# Tuning a nanobody against a Replication protein A C-terminal domain

The target is a Replication protein A C-terminal domain-containing protein from Betaproteobacteria.

Target sequence: MATSDQLLNLLSRHIGKGNGIGVKQLAEQLGTPERHVRTLVSDLRDEGHAICGTPKHGYYIAATSEELTQTCEFLRNRAMLSLGLEAKLRRIPLPDLLGQLHLPT

Starting nanobody, numbered sequentially along the chain: QVQLVETGGGLVQTGGSLRLSCKASGRAFKLYNMGWFRQAPGKERDFVAKITGIGGTTTYADSVKGRFTISRDNASNMVYLLMNNLKPEDTAVYYCAAGPQLRALGNGPGSYDYWGQGTQVTVSS

Predicted complex (target, then binder):
Amino acid sequence: MATSDQLLNLLSRHIGKGNGIGVKQLAEQLGTPERHVRTLVSDLRDEGHAICGTPKHGYYIAATSEELTQTCEFLRNRAMLSLGLEAKLRRIPLPDLLGQLHLPT
Amino acid sequence: QVQLVETGGGLVQTGGSLRLSCKASGRAFKLYNMGWFRQAPGKERDFVAKITGIGGTTTYADSVKGRFTISRDNASNMVYLLMNNLKPEDTAVYYCAAGPQLRALGNGPGSYDYWGQGTQVTVSS
Repeated sequence: MATSDQLLNLLSRHIGKGNGIGVKQLAEQLGTPERHVRTLVSDLRDEGHAICGTPKHGYYIAATSEELTQTCEFLRNRAMLSLGLEAKLRRIPLPDLLGQLHLPT
Repeated sequence: QVQLVETGGGLVQTGGSLRLSCKASGRAFKLYNMGWFRQAPGKERDFVAKITGIGGTTTYADSVKGRFTISRDNASNMVYLLMNNLKPEDTAVYYCAAGPQLRALGNGPGSYDYWGQGTQVTVSS
């Protein structure tokens, strides 16, 4: 079964925005489903590895602070969209939901 | 996952030089930030030097600036600490440490996940 160490080894050849690799190609090289590749990426990010990812450029290791910032903005926006939907379903303003969770604003 | 083994410690006279080596296992070595720490008896582990994986940026403790040089060789999975003009206060067990890219924002040992067993450096008067 593919491991996060195996994924990290593959990604070590893909440093910088112009050198990304798509999830489909990663899945083929690892012999694992694309869903599992995404799980391994999440695991590596939790461990502190600077894996950048956009639909246009695929997955790559950050070469610059700007590339890392762009990836964090994508992740933050996705999280805020989900929290925004929760706030709507609960019929409370998003700032109130964030306060109940003690999240920094 | 990274395993680290330090070598090159020993006894040296004040003013002498020594080069420590750290061999890292693991296939993604170049992605890890590497550091050297030292610990004298009864003291906490103190930061000595670090070198980032991406960019190769070095940072040194004030007490060793100008005397110590950290370097790495990604082809051989090696990290080095060249120690010049050694002083008795440099006597300690020296540890190699490895951490992922995003955890090395500070110089403390908490930024590092993997540690070697240490090598003794003793600087005599």

All structures and binding outcomes here are computational predictions, and none has been measured.

## Across the three binding loops

Q: Is Ala28Glu + Leu31Asp + Gln101Leu predicted to make the binder less effective?

A: Yes, far less, and no reliable pose emerges. In the starting binder, Ala28 touches target Leu8, Leu31 sits against target Leu8, Ser12 and Ile61, and Gln101 hydrogen-bonds to the backbone of target Ala62. Acids probably suit that greasy patch poorly, and leucine's side chain cannot hydrogen-bond. The start remains the working design.

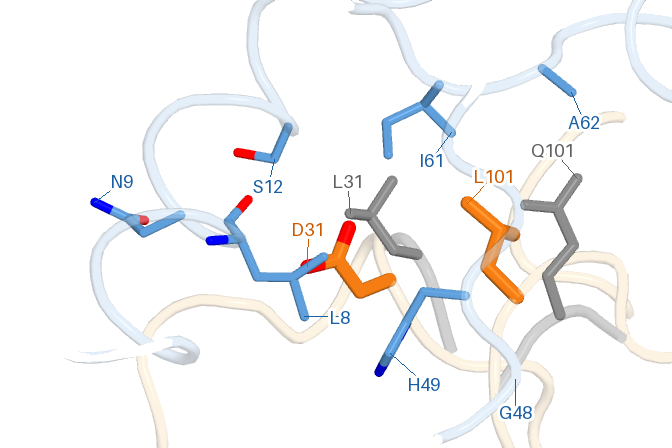
Leu31Asp + Gln101Leu laid onto the earlier pose near target Leu8, Ile61 and Ala62, with old side chains gray, new ones orange and target residues blue. In every panel, a dashed line is a polar contact in that particular model; the text goes by what most predictions agree on, which may be fewer bonds.

Q: Is Gly55Glu + Arg103Lys favourable or unfavourable for predicted binding?

A: Favourable, and both changes join the working design. Gly55 has no steady contact, whereas glutamate just reaches target Ala63 and Thr64. Lys103 grazes target Glu47 and Gly48, as arginine did. The added reach may help, but neither change is tested alone.

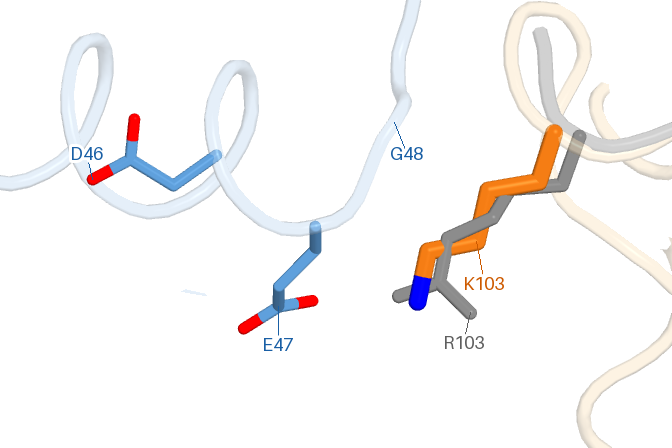
Arg103Lys beside target Asp46, Glu47 and Gly48.

Q: What does Leu31Val + Ile54Pro + Ser111Asn do to predicted binding strength?

A: It increases, so these changes carry forward. The smaller Val31 keeps target Leu8, Ser12 and Ile61 but releases Ile15. Pro54 rests on target Ile15 and Ala63, like the isoleucine, and position 111 stays off the interface. Binder Glu55 gains a hydrogen bond to the backbone of target Ser65, perhaps because proline steadies its loop.

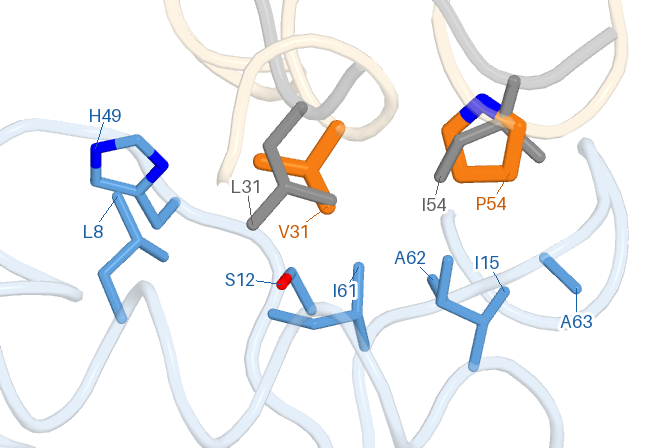
Leu31Val + Ile54Pro near target Leu8, Ile15, Ile61 and Ala63.

## Around target Leu8 and His49

Q: True or false: Tyr32Arg + Pro100His + Leu105Glu is predicted to bind less well than the working design.

A: True, far less well, with no dependable pose. In the working design, Tyr32 lies against target Leu8 and His49, Pro100 covers target Glu47, Gly48 and His49, and Leu105 brushes target Leu68. Polar or charged replacements plausibly disrupt this packing.

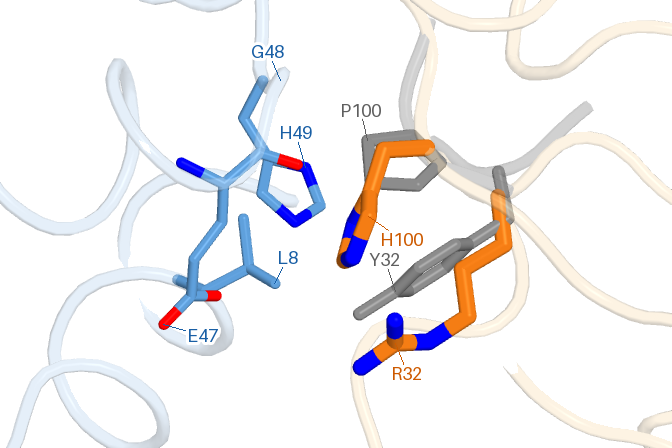
Pro100His + Tyr32Arg beside target Leu8, Glu47, Gly48 and His49.

Q: Does Arg27Gln + Tyr32Ala + Pro100Val make the binder less effective in the model?

A: Yes, much less, and its placement is uncertain. The changes remove the arginine resting on target Asn9 and both rings flanking target His49. Alanine and valine are nonpolar, so shape may matter here as well as greasiness.

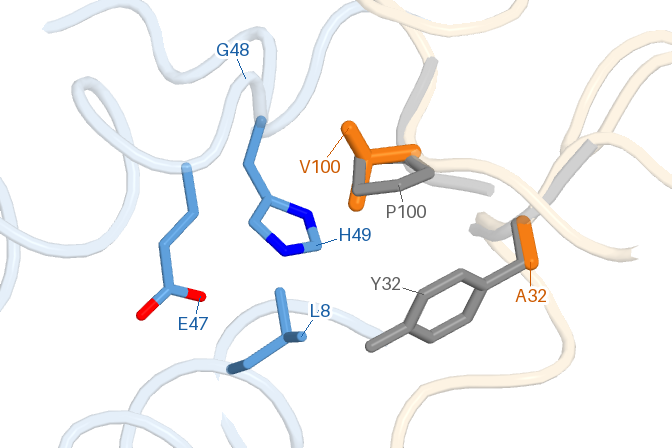
Pro100Val + Tyr32Ala near target Leu8 and His49.

Q: Is Arg27Pro + Tyr32Gln expected to be favourable or unfavourable?

A: Strongly unfavourable. Position 27 shifts from target Asn9 to Asp5, and Gln32 only skims target Leu8 and His49. Binder Val31 picks up target Ile15, but that apparently cannot offset the loss of tyrosine's broad ring or the changed loop.

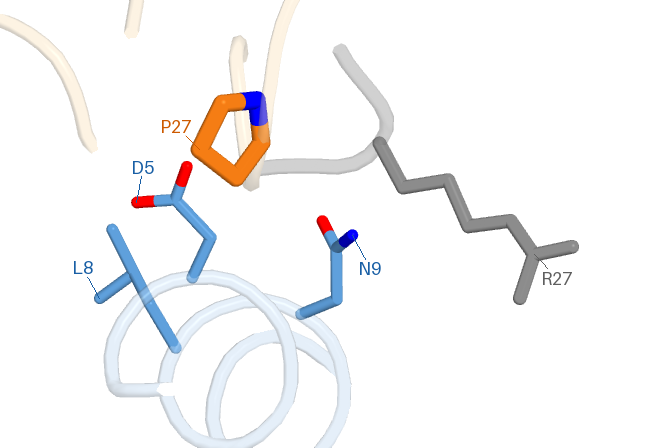
Arg27Pro near target Asp5, Leu8 and Asn9, with the old binder laid onto the new pose.

Q: How does Ala28Lys + Lys30Asn affect predicted binding strength?

A: It falls steeply. Position 28 trades packing on target Leu8 for a backbone hydrogen bond to target Asn9. Position 30 trades target Ile15 for a hydrogen bond to the target's Ser12 backbone. Binder Arg27 leaves target Asn9, touches Leu8 and forms salt bridges with Asp5 and Glu47. Such polar gains may not repay the cost of shedding water.

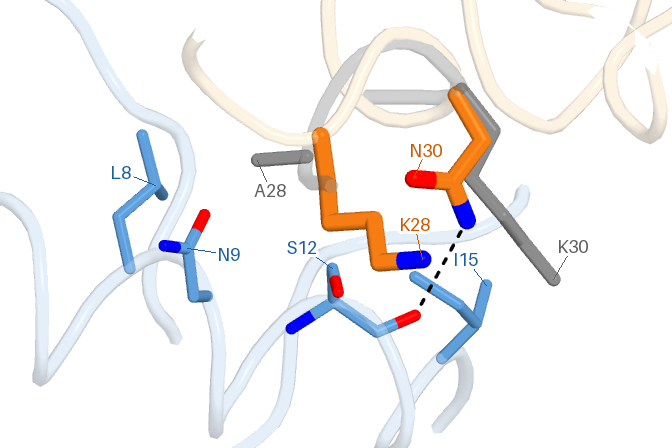
Ala28Lys + Lys30Asn beside target Leu8, Asn9, Ser12 and Ile15.

## Around target Ile61 and Ala62

Q: True or false: Val31Leu + Pro54Tyr weakens predicted binding.

A: True, greatly. Leu31 regains target Ile15, while Tyr54 loses it and keeps only target Ala63. An earlier working design accommodates Leu31, which casts suspicion on the bulky tyrosine without proving it responsible.

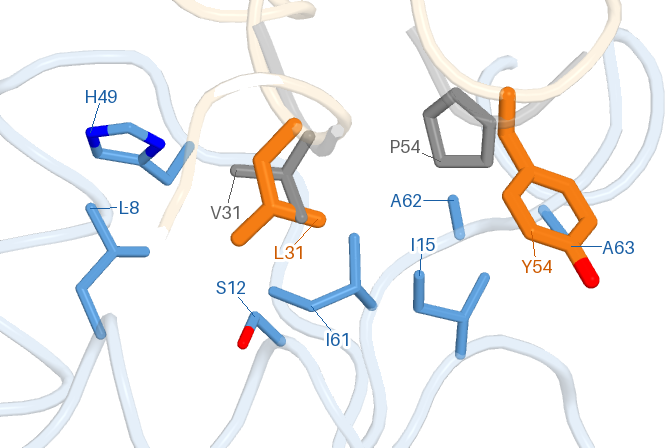
Val31Leu + Pro54Tyr near target Ile15, Ile61 and Ala63.

Q: Is Gln101Leu + Leu105Ile expected to make the binder less effective?

A: Yes, by a wide margin. Leu101 still touches target Ala50 but loses the hydrogen bond to the target's Ala62 backbone, and Ile105 drifts from target Leu68. Binder Ala28 gains a backbone hydrogen bond to target Asn9. Glutamine's missing amide is a likely cause of the drop.

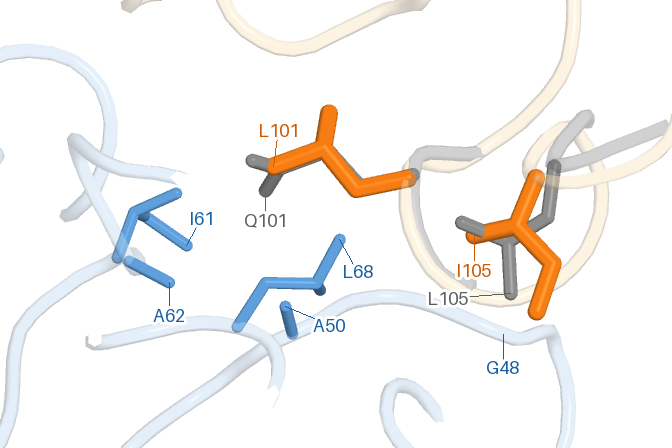
Gln101Leu + Leu105Ile near target Ala50, Ala62 and Leu68.

Q: Does the model find Val31Ile + Pro100Asp favourable or unfavourable?

A: Very unfavourable, with no convincing pose. Isoleucine adds a little bulk where valine meets target Leu8, Ser12 and Ile61. Aspartate puts a negative charge where proline meets target Glu47, so repulsion may contribute.

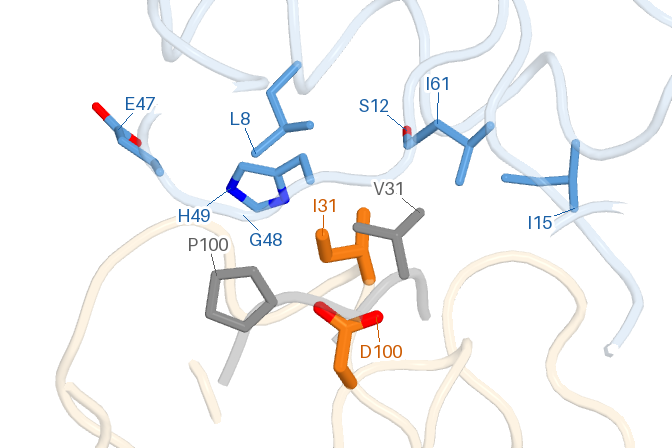
Val31Ile + Pro100Asp near target Leu8, Glu47 and Ile61.

Q: What is the impact of Gln101Gly + Asp113Glu on computed binding strength?

A: It decreases sharply. Gly101 loses both the packing on target Ala50 and the hydrogen bond to Ala62, and only brushes target Gly48 and Leu68. Position 113 grazes target Glu47 with either acid, which again points toward the glutamine.

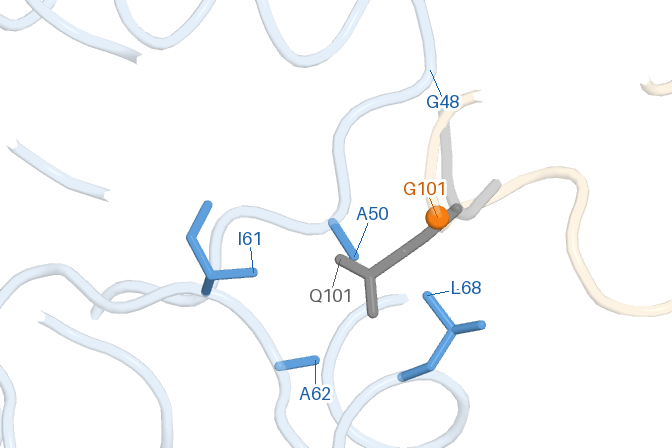
Gln101Gly near target Gly48, Ala50, Ala62 and Leu68.

Q: True or false: with Val31Ala + Lys103Arg + Asp113Phe, modelled binding falls below the working design's.

A: True, far below, and no trustworthy pose is found. Alanine may underfill valine's place against target Leu8 and Ile61. Arg103 is already present in the starting binder, but phenylalanine is new bulk beside target Glu47 and could also be responsible.

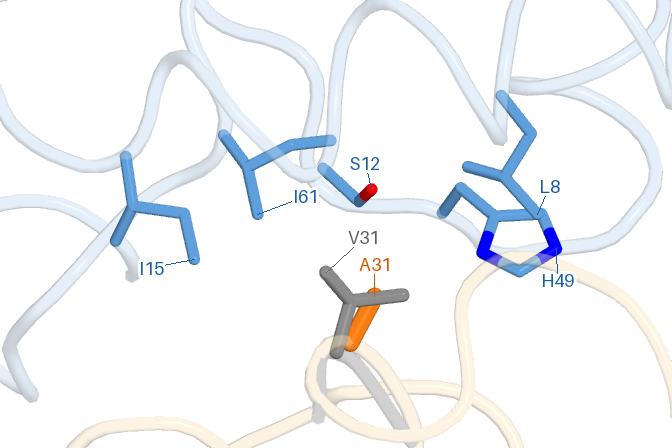
Val31Ala laid onto the earlier pose beside target Leu8, Ser12 and Ile61.

Q: Does Tyr32Phe + Pro54Ile make the binder less effective, as predicted?

A: Yes, plainly, though not drastically. Phe32 keeps tyrosine's contacts with target Leu8 and His49, and Ile54 adds target Ile61 to Ile15 and Ala63. These contacts do not explain the decline; tyrosine's hydroxyl or proline's rigidity may matter.

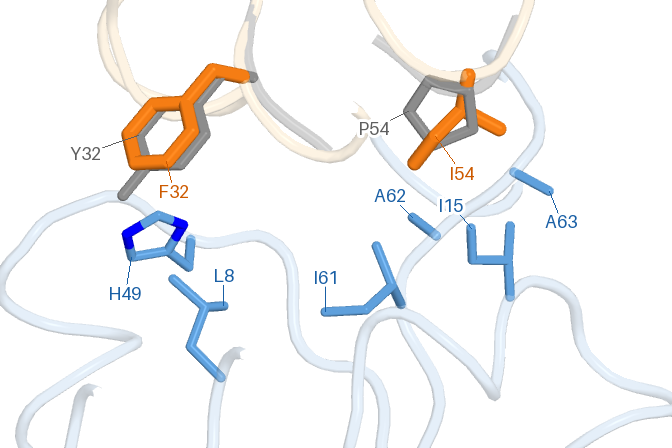
Pro54Ile + Tyr32Phe near target Leu8, Ile15, His49 and Ile61.

Q: Is Glu55Asn + Gln101Leu favourable or unfavourable in the prediction?

A: Highly unfavourable, with no settled pose. In the working design, Glu55 lies on target Thr64 and hydrogen-bonds to the backbone and side chain of target Ser65. The shorter, neutral asparagine may not reach, while Leu101 again lacks the amide that meets target Ala62.

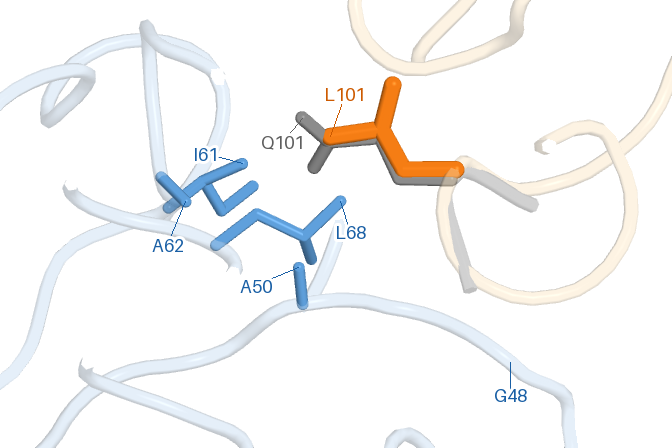
Gln101Leu beside target Ala50, Ile61 and Ala62.

## The helices and loops around the core

Q: How does expected binding strength respond to Ala28Trp + Leu105Phe?

A: It drops heavily. Trp28 spreads from target Leu8 onto Asp5 and Asn9, and Phe105 firms up a faint contact with target Leu68. But binder Tyr32 loses target Leu8, suggesting that the added bulk displaces useful packing.

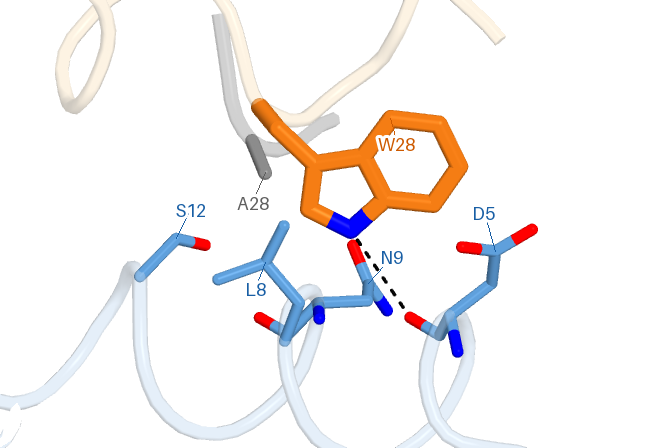
Ala28Trp beside target Asp5, Leu8 and Asn9.

Q: True or false: Lys30Met + Leu102His is expected to bind less well than the working design.

A: True, much less well, and the pose is unreliable. Lys30 rests on target Ile15, which methionine could plausibly do too. Leu102 nestles against target Gly48, His49, Ala50 and Leu68, with a backbone-to-backbone hydrogen bond to Gly48. A polar ring may fit that spot badly.

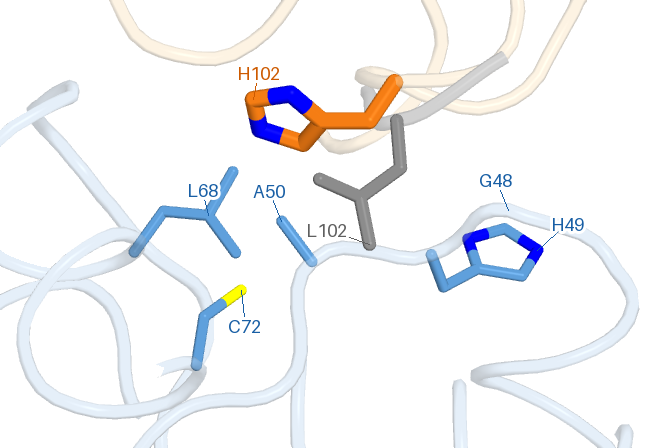
Leu102His near target Gly48, His49, Ala50 and Leu68.

Q: Is Val31His + Glu55Asn + Pro100Ser predicted to leave the binder less effective?

A: Yes, far less, with no credible pose. The step alters the packing on target Leu8 and Ile61, the hydrogen-bond partner of target Ser65, and the ring against target His49. Any of these could account for the loss.

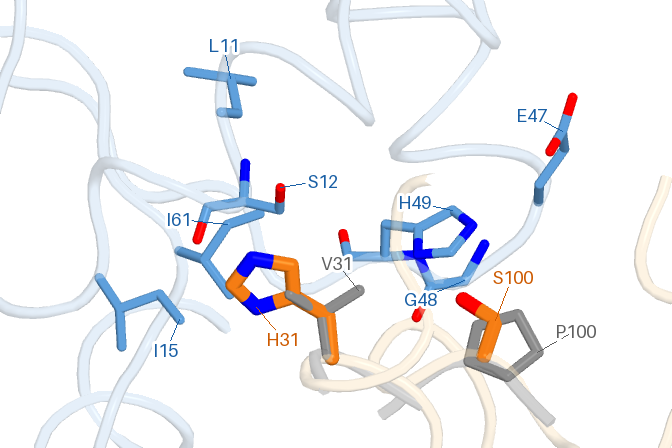
Val31His + Pro100Ser laid onto the earlier pose near target Ser12, His49 and Ile61.

Q: Is Lys30Ile + Asp113Ala favourable or unfavourable for computed binding?

A: Favourable, and both changes are kept. Ile30 only lightly touches target Ser12 and Ile15, where lysine lay against Ile15. Ala113 withdraws from target Glu47, and binder Arg27 leaves target Asn9. Packing does not explain the gain, though removing an acid near target Glu47 may ease repulsion.

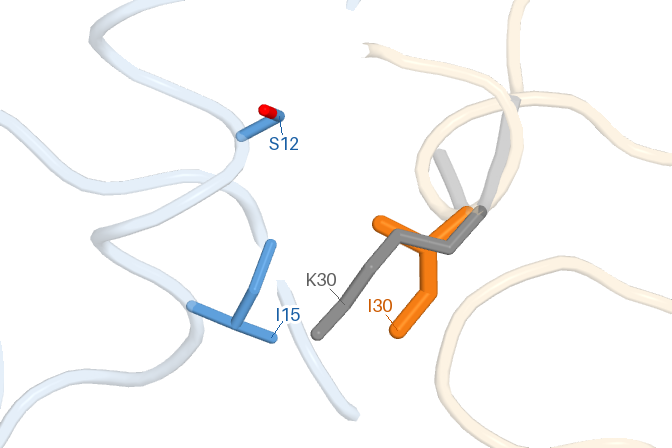
Lys30Ile beside target Ser12 and Ile15.

## What this target wants

The best design carries Lys30Ile + Leu31Val + Ile54Pro + Gly55Glu + Arg103Lys + Ser111Asn + Asp113Ala. It has a confidently modelled interface and is predicted to bind far better than the start.

Final sequence: QVQLVETGGGLVQTGGSLRLSCKASGRAFIVYNMGWFRQAPGKERDFVAKITGPEGTTTYADSVKGRFTISRDNASNMVYLLMNNLKPEDTAVYYCAAGPQLKALGNGPGNYAYWGQGTQVTVSS

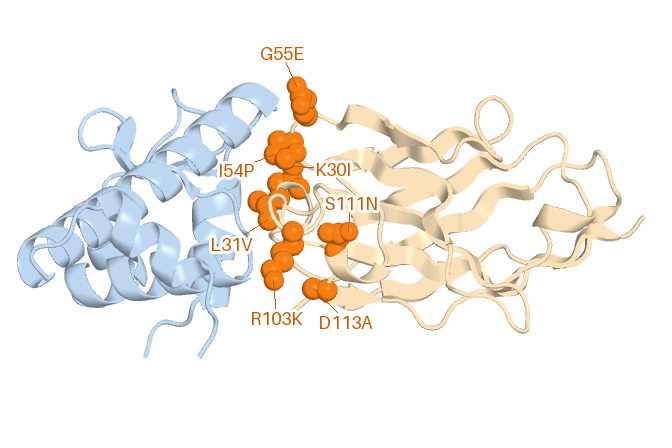
The final complex, with the target pale blue, the binder pale orange and side chains that differ from the start as orange spheres.

Every step combines changes, so preferences at single positions are inferences. The predictions favour compact nonpolar binder residues on the target's Leu8, Ile15 and Ile61 patch: Ala28, Val31 and Pro54. They favour the rings of binder Tyr32 and Pro100 around target His49, with Leu102 against target Gly48 and Ala50.

Polar groups look most useful where they meet the target's backbone, as binder Gln101 does at Ala62 and Glu55 at Ser65. Near target Glu47, the favoured design has a positive Lys103 and a small, neutral Ala113.

The predictions argue against charges on the greasy patch, large aromatics at binder positions 28 and 54, and replacing Tyr32, Pro100, Gln101 or Leu102. They also caution against chasing extra contacts, which often accompany weaker modelled binding here.